Scientist: A proline lies in the middle of this site, between a histidine and a pair of arginines. The target is a thioesterase superfamily protein from Actinomycetes, or possibly one domain of it: MSRRFTYDVPVRWSDMDAYGHVNNARFLTLYEEARVAMFFVGARNHGLGSFEEGIVIARHEIDYLRPVDFGEPVRVEMWISELRAAAFTVSYELFDDGVLASRAKSVCVPYHLAAGHPRRLTDAERDFLKPYVEVA

The starting design is a helical minibinder of 70 residues: SLRERLKANQINDIKALIEEIEKNGPDPKILDEFDMQLEAFEELFMHDEDDIEAQSFYRSAKAIFDKLAS

Folding the sequences together gives this model.
């Protein structure tokens, strides 16, 4: 069975809009913190540092289902919903106090950013991602 | 911008792969690299339908690859 990578992201006072809810644009930052936790910190802890060479984001898709209030960290669950030769899609669900508040997708292209060229995922990277792959 | 530099780099990479194929034939490693570059280019740049040069370049390069892979 596939699994989801889970990370609790703090909600900051500076994330709030005038209505007392997380500003819609700040959801991108919350999802980015979860990606950093998975692909840089989590992968590094498994002996894999190559994602740090770069990932270029082609696009995001975000659904805003419920407002998120200032308070406890939100829980982000992440999985891989599509794994292609030169791209992969990260899917997310964001929970505020156990209630689904947002869904998202990010289309990611592995890169050697220092060299400025795209690259394939390595076998080690594919092995790292494989437990998180869910077919819709 | 970063995206314009990445686009220019990929155009040059793909041109070099096509030139290599013309010179030395369609080696499987070169075809594999060509396929990867086309997929990355498509994901990153083909949603800009108004970029006529990129659209034309990609379609021409893809047609070459598809013929070689058939």
């Amino acid at each position: 069975m596939s699994r989801r990578f889970t990370y609790d992201v703090p909600v900051r006072w500076s994330d709030m809009d005038a209505y007392g809810h997380v500003n819609n644009a700040r959801f991108l930052t919350l999802y980015e913190e979860a990606r950093v936790a998975m692909f840089f910190v989590g992968a590094r802890n498994h002996g894999l540092g190559s994602f740090e060479e770069g990932i270029v984001i082609a696009r995001h898709e975000i659904d805003y289902l419920r407002p998120v209030d200032f308070g406890e960290p939100v829980r982000v669950e992440m999985w891989i919903s599509e794994l292609r030769a030169a791209a992969f899609t990260v899917s997310y669900e964001l929970f505020d106090d156990g209630v689904l508040a947002s869904r998202a997708k990010s289309v990611c292209v592995p890169y050697h950013l220092a060299a400025g060229h795209p690259r394939r995922l390595t076998d080690a990277e594919r092995d790292f991602l494989k437990p998180y792959v869910e077919v819709a | 911008s970063l995206r314009e530099r990445l686009k220019a780099n990929q155009i040059n990479d793909i041109k070099a792969l096509i030139e290599e194929i013309e010179k030395n034939g369609p080696d499987p490693k070169i075809l594999d690299e060509f396929d990867m570059q086309l997929e990355a280019f498509e994901e990153l740049f083909m949603h800009d339908e108004d970029d006529i040069e990129a659209q034309s370049f990609y379609r021409s390069a893809k047609a070459i690859f598809d013929k070689l892979a058939s």

How does it sit against that proline?

Colleague: Its first two helices meet the target around the proline, Pro118. Helix 1 faces the target's Tyr111, Gly116 and His117. Helix 2 runs from Arg120, past the loop from Arg84 to Ala87, to Arg59. All structures and outcomes here are computed by comparing predicted interfaces, and none is measured. Each variant is judged against the parent sequence, the best design up to that point.

Scientist: What does I52T do? The binder's Ile52, in helix 3, has no lasting contact with the target.

Colleague: Predicted binding is essentially unchanged. Threonine stays clear of the target too, which probably explains it, and the swap is not kept.

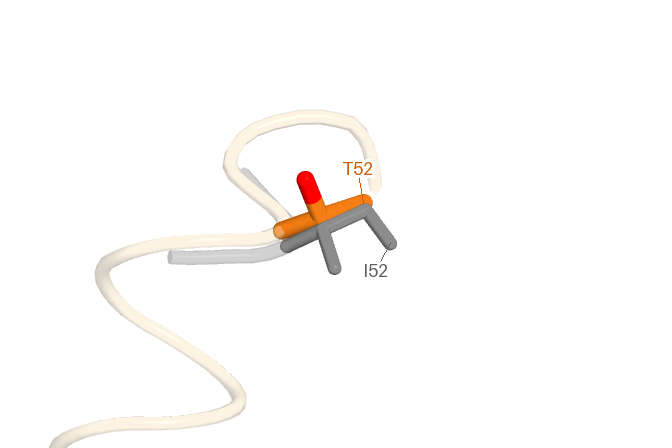
I52T, with no target residue near enough to draw; close-ups show the old side chain in gray, the new one in orange and target residues in blue. Only one of the repeated predictions is pictured each time, with dashes for its possible hydrogen bonds; the description keeps to bonds found in a majority of the models.

Scientist: And M36Y? Met36, in helix 2, rests against the target's Ala86, Pro118, Arg119 and Arg120.

Colleague: That swap is predicted to boost binding, and it enters the parent sequence. Tyrosine keeps those neighbors, reaches Ala85 and hydrogen bonds to the backbone of Arg119 and Arg120, although the binder's Arg3 loses its bond to the backbone of target Ile57. A flat ring of this size plausibly fills the space between the alanines and the proline better than flexible methionine.

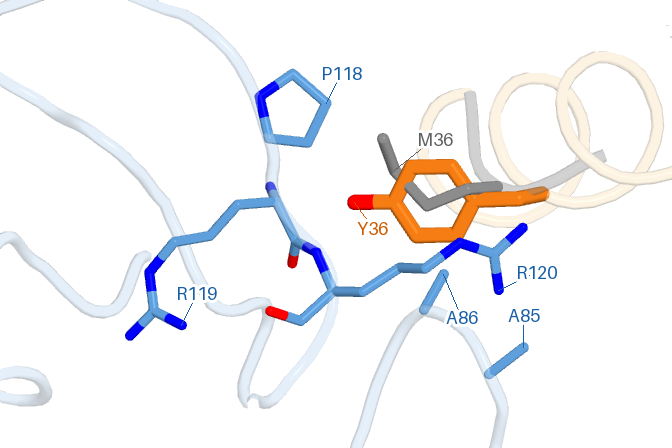
M36Y beside target Ala85, Ala86, Pro118, Arg119 and Arg120.

Scientist: How about L6V+E39Q? Leu6, in helix 1, touches the target's Tyr111 and Gly116. Glu39, in helix 2, forms a salt bridge with Arg84 and a hydrogen bond to the backbone of Ala86.

Colleague: Predicted binding is weaker. Val6 reaches only Tyr111, and Gln39 merely grazes the target's Ala85 and Ala86. The binder's Glu43 also loses its salt bridge to Arg59. Either the shorter side chain or the missing charge could be responsible.

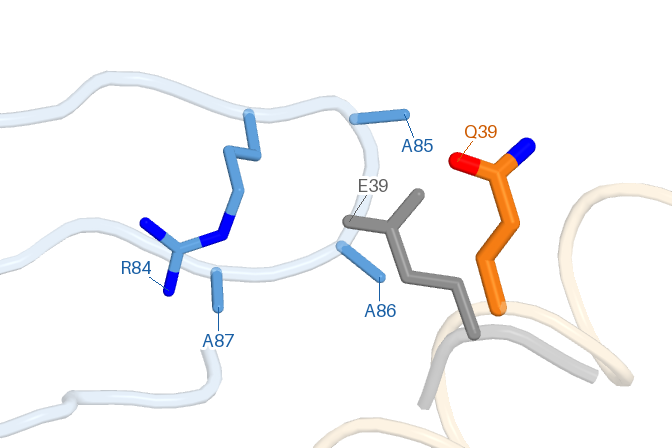
E39Q beside target Arg84, Ala85, Ala86 and Ala87.

Scientist: What about R3M+E39I? Arg3, in helix 1, now only brushes the target's Val56 and Ile57, while Glu39 holds Arg84 and the Ala86 backbone.

Colleague: This is a poorer predicted binder. Met3 settles against the target's Val56, and Ile39 against Ala85 and Ala86, but isoleucine can form neither of glutamate's polar links. The binder's Asp13 loses its bond to His117 as well. Nonpolar contact may be a poor trade at this loop, though the two swaps cannot be separated.

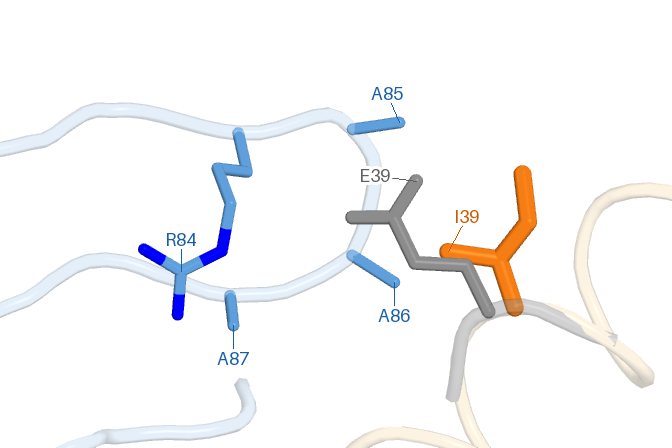
E39I beside target Arg84, Ala85, Ala86 and Ala87.

Scientist: Asp13, in helix 1, hydrogen bonds to the target's His117. What happens with D13L?

Colleague: It is predicted to diminish binding. Leucine leans on the histidine but cannot hydrogen bond to it, and the binder's Asn9 loses its contact with that same residue. The aspartate may help hold His117 where Asn9 can meet it.

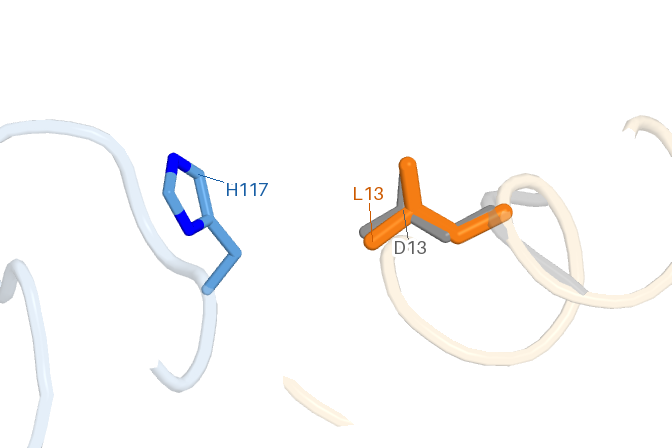
D13L beside target His117.

Scientist: Then A40T+H47Q? Ala40, in helix 2, sits against the target's Pro118, and His47, in the following loop, lies along Arg59.

Colleague: Predicted binding is weaker for the pair. Thr40 adds contact with the target's Ala86, while Gln47 hardly reaches Arg59. Hydrogen bonds disappear between binder Gln10 and target Tyr111, and between binder Glu39 and the Ala86 backbone. The branched threonine might nudge the helix out of place, but losing the histidine could also matter.

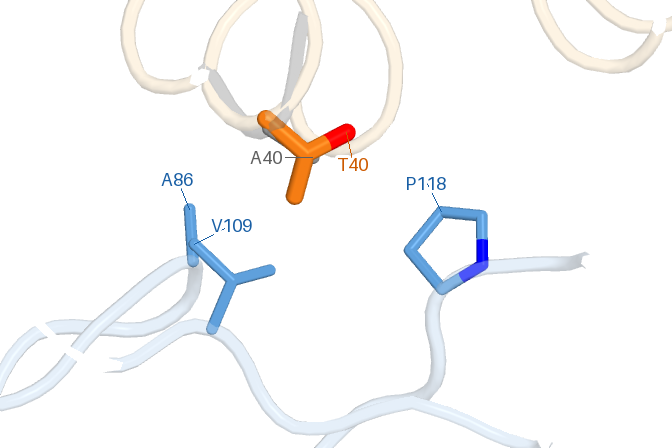
A40T beside target Ala86, Val109 and Pro118.

Scientist: Glu33, in helix 2, makes a salt bridge with the target's Arg120. How does E33D fare?

Colleague: It is about as good a predicted binder as the parent sequence, which stays as it is. Aspartate makes the same salt bridge, so either length of acid seems to serve.

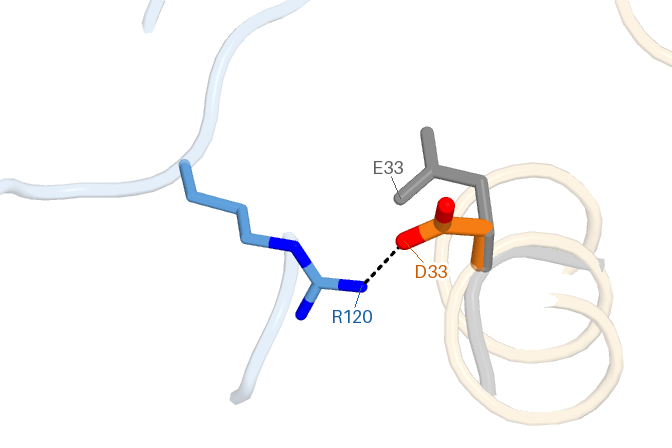
E33D beside target Arg120.

Scientist: And R5E+Q37N? Arg5, in helix 1, has no regular partner on the target, and Gln37, in helix 2, just skims Pro118.

Colleague: Predicted binding hardly moves, and neither swap is kept. Neither Glu5 nor Asn37 holds on to the target. Even a charge reversal is tolerated here, presumably because it lies outside the interface.

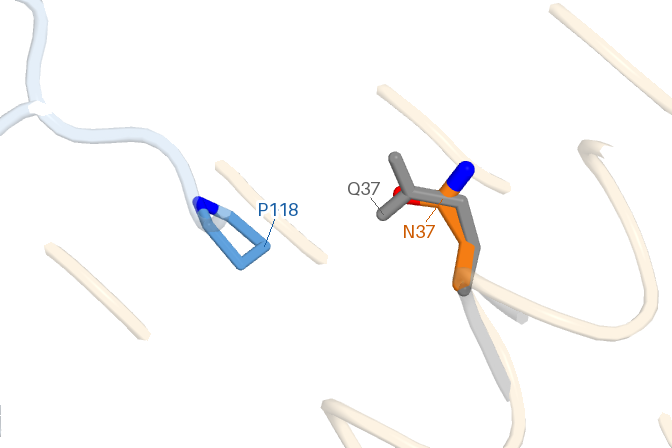
Q37N near target Pro118.

Scientist: What does L6F do to the spot where Leu6 meets the target's Tyr111 and Gly116?

Colleague: Predicted binding is stronger, and Phe6 joins Tyr36 in the parent sequence. The ring retains leucine's neighbors and extends to the target's Val56 and Leu113. This patch is largely nonpolar, and glycine has no side chain to get in the way, so a larger hydrophobic group probably covers it more fully.

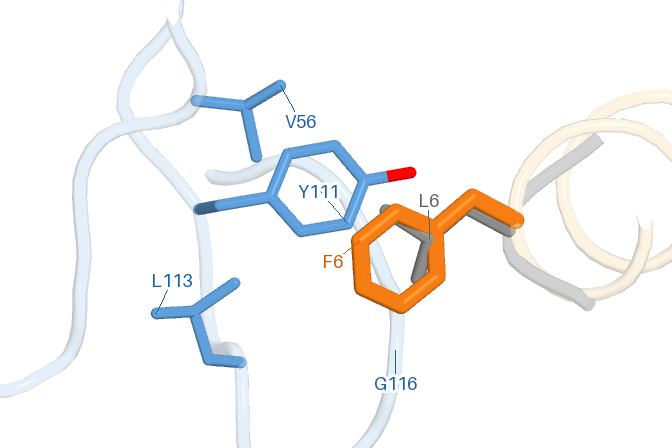
L6F among target Val56, Tyr111, Leu113 and Gly116.

Scientist: What about Q37N alone, with Gln37 still only at the edge of the target's Pro118?

Colleague: It leaves predicted binding much as it was, so glutamine stays. Asparagine falls short of the target, and the faint touch it gives up apparently counts for little.

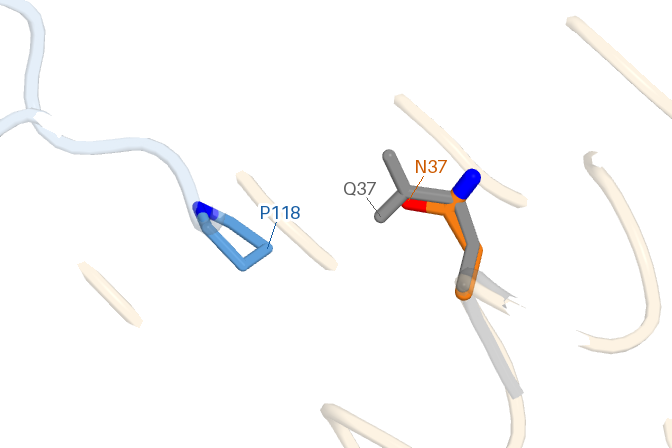
Q37N, as a single swap, near target Pro118.

Scientist: How does E33D+Y36F compare? Glu33 pairs with the target's Arg120. Tyr36 lies among Ala85, Ala86 and Pro118 and hydrogen bonds to the backbone of Arg119 and Arg120.

Colleague: The variant is a better predicted binder, and both swaps pass into the parent sequence. Asp33 keeps the salt bridge, and Phe36 touches the same target residues without the hydrogen bonds. The binder's Glu43 and His47 also give up hydrogen bonds to Arg59, so the contacts do not explain the gain.

Scientist: Which swap is responsible?

Colleague: E33D was neutral on an earlier parent sequence, which hints at Y36F, but that swap is not seen alone. The tyrosine hydroxyl does at least appear dispensable.

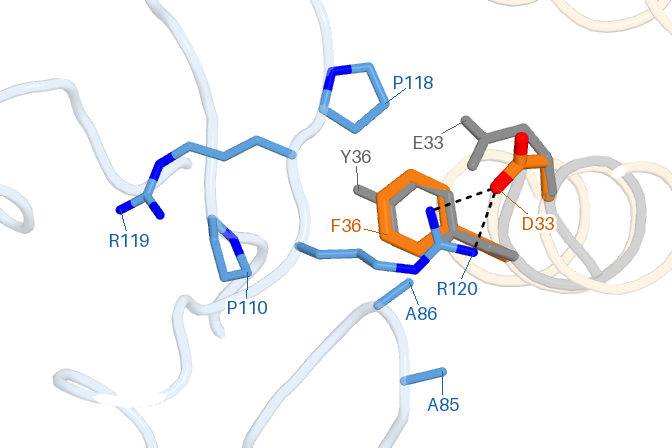
Y36F+E33D with target Ala85, Ala86, Pro110, Pro118, Arg119 and Arg120.

Scientist: Consider Q10E+D32S. Gln10, in helix 1, hydrogen bonds to the target's Tyr111 and touches Pro118. Asp32, in helix 2, holds Arg120 through a salt bridge and a backbone hydrogen bond.

Colleague: Predicted binding is far weaker. Glu10 stays against Pro118 but loses the bond to Tyr111. Ser32 still hydrogen bonds to Arg120 but has no charge for a salt bridge. The binder's Leu44 also comes away from target Ala58. This variant alone cannot divide the cost between the swaps.

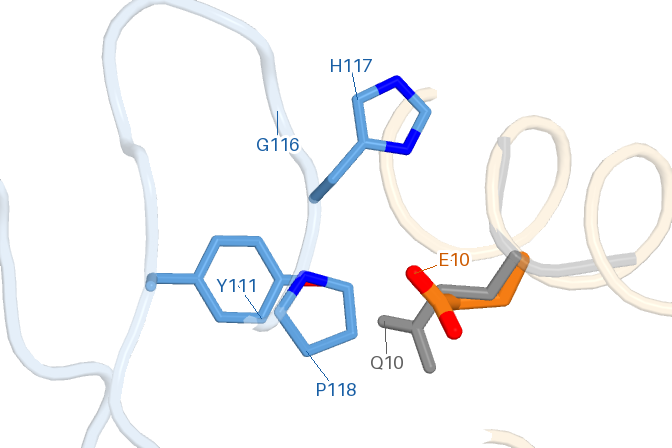
Q10E beside target Tyr111, Gly116, His117 and Pro118.

Scientist: And Q10E by itself, changing only the glutamine that meets the target's Tyr111 and Pro118?

Colleague: It is predicted to diminish binding, though less than the pair. Again the Tyr111 bond goes, along with the contact between binder Leu44 and target Ala58. Glutamine's amide can donate a hydrogen bond, which charged glutamate cannot, and the charge may be awkward beside proline. The larger loss with D32S added suggests that the Asp32 salt bridge matters too.

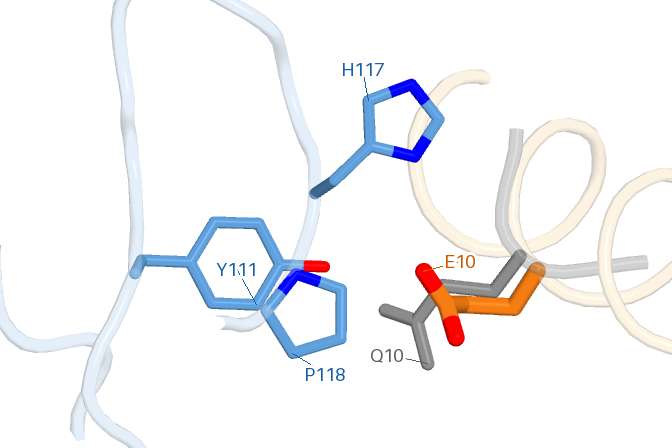
Q10E, as a single swap, beside target Tyr111, His117 and Pro118.

Scientist: Phe36 is surrounded by the target's Ala85, Ala86, Pro118, Arg119 and Arg120. What comes of F36K?

Colleague: A much poorer predicted binder. The complex has no reliable predicted arrangement, so the lysine's contacts cannot be described. A likely cause is that it replaces a nonpolar ring with a positive charge close to the target's arginines.

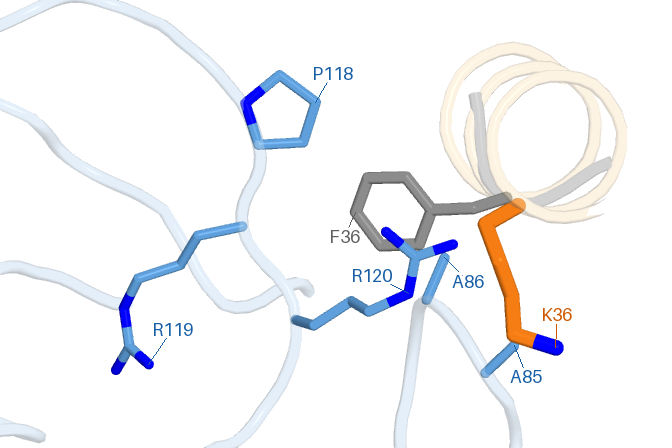
F36K laid onto the earlier design's pose, with target Ala85, Ala86, Pro118, Arg119 and Arg120.

Scientist: What of D13N, where the aspartate bonds to the target's His117?

Colleague: Predicted binding is weaker. Asparagine makes only glancing contact with the histidine, and the binder's Asn9 again loses its contact there. Since asparagine has nearly the same shape as aspartate, the charged carboxylate is probably what counts.

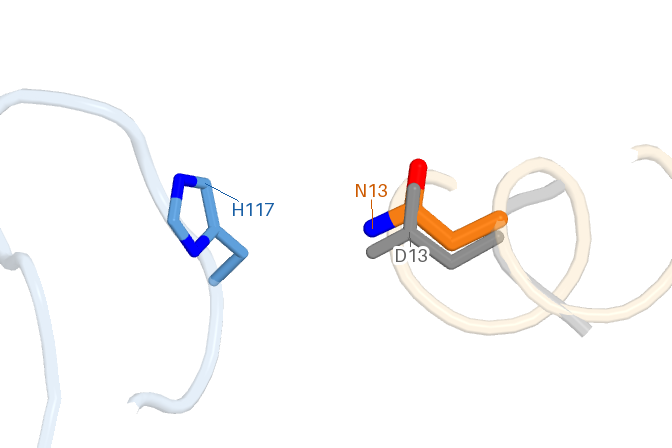
D13N beside target His117.

Scientist: And D13H, at that same partner of the target's His117?

Colleague: That is predicted to diminish binding sharply. His13 finds no stable contact, binder Asn9 parts from His117, and binder Asp33 loses its salt bridge to Arg120. A bulky ring without the negative charge seems unable to stand in for aspartate, and the disturbance reaches helix 2.

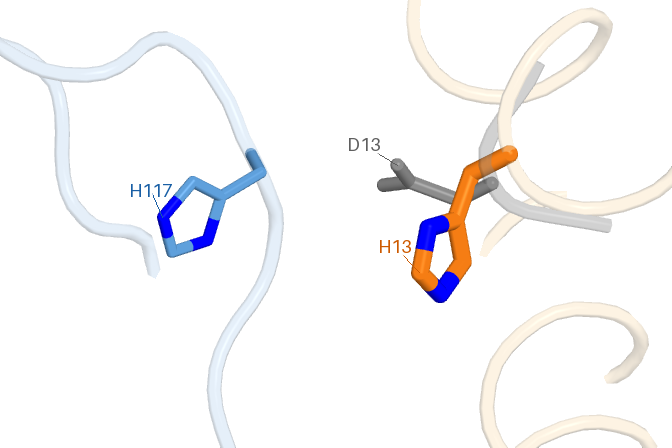
D13H near target His117.

Scientist: How does F36W do in the space Phe36 fills, between the target's alanines and the stretch from Pro118 to Arg120?

Colleague: Predicted binding is much weaker. Tryptophan touches all the same target residues, but the binder's Asp32 loses its backbone hydrogen bond to Arg120, and its Leu44 leaves Ala58. The double ring may be too large to fit without shifting helix 2.

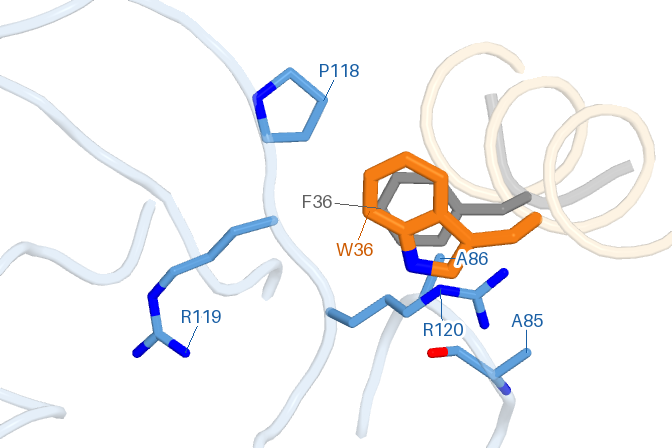
F36W among target Ala85, Ala86, Pro118, Arg119 and Arg120.

Scientist: What about Q10M, replacing the amide that bonds to the target's Tyr111 beside Pro118?

Colleague: It makes a poorer predicted binder. Methionine keeps the proline contact but not the hydrogen bond, and the binder's Lys29 ends up near the like-charged Arg120. Glutamate lost the same bond, which suggests that a side chain of similar length is not enough.

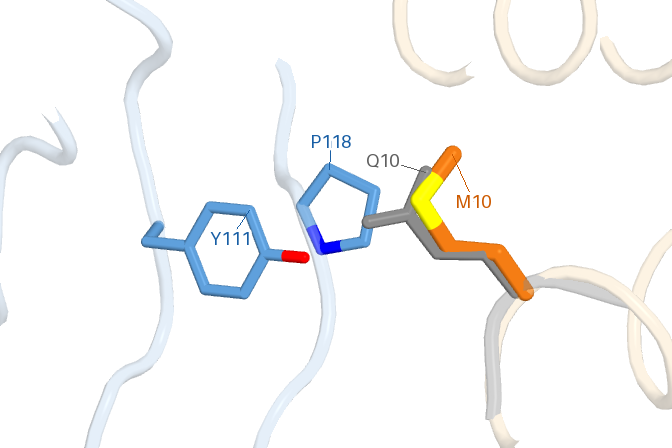
Q10M beside target Tyr111 and Pro118.

Scientist: And F36L, where the ring spans the target's Ala85, Ala86, Pro118, Arg119 and Arg120?

Colleague: Predicted binding is far weaker. Leucine keeps Ala86 and the arginines but misses Ala85 and Pro118. Gains elsewhere, including a bond from binder Arg3 to the backbone of target Ile57, do not compensate. Being hydrophobic seems insufficient without the reach and flatness of the ring.

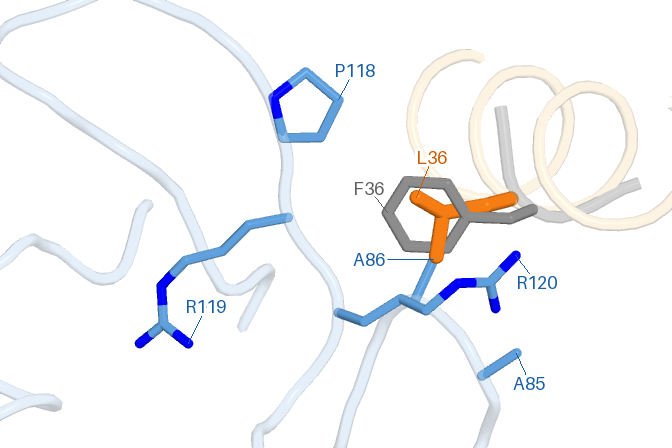
F36L among target Ala85, Ala86, Pro118, Arg119 and Arg120.

Scientist: Which design comes out best overall?

Colleague: The one carrying L6F+E33D+M36F relative to the start, with position 36 having passed through tyrosine. Its predicted binding is far stronger than the starting design's, and its modelled interface is confident. Its sequence is: SLRERFKANQINDIKALIEEIEKNGPDPKILDDFDFQLEAFEELFMHDEDDIEAQSFYRSAKAIFDKLAS

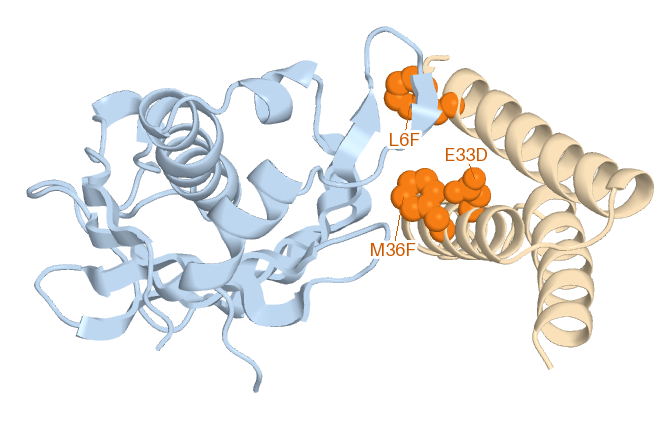
The whole final complex, with the target in pale blue, the binder in pale orange and the side chains that differ from the start as orange spheres.

Scientist: So what does this target want from a binder?

Colleague: The predictions favor two well-fitted aromatic rings with specific polar contacts around them. Binder position 36 prefers a single six-membered ring between the target's Ala85, Ala86 and Pro118. Position 6 prefers phenylalanine over Tyr111, Leu113 and Gly116. Position 10 wants glutamine for Tyr111, and position 13 wants aspartate for His117.

Acids at binder positions 32, 33, 39 and 43 complement the target's Arg120, Arg84 and Arg59, and either acid serves at 33. The case for Asp32, Glu39, a small Ala40 and His47 rests on paired swaps, while Asn9, Glu43 and Leu44 make contacts but are never varied. Positions 5, 37 and 52 tolerate the swaps tried. The predictions argue against lysine, leucine or tryptophan at 36, and against giving up the hydrogen bonds at 10 and 13, even for side chains of similar shape.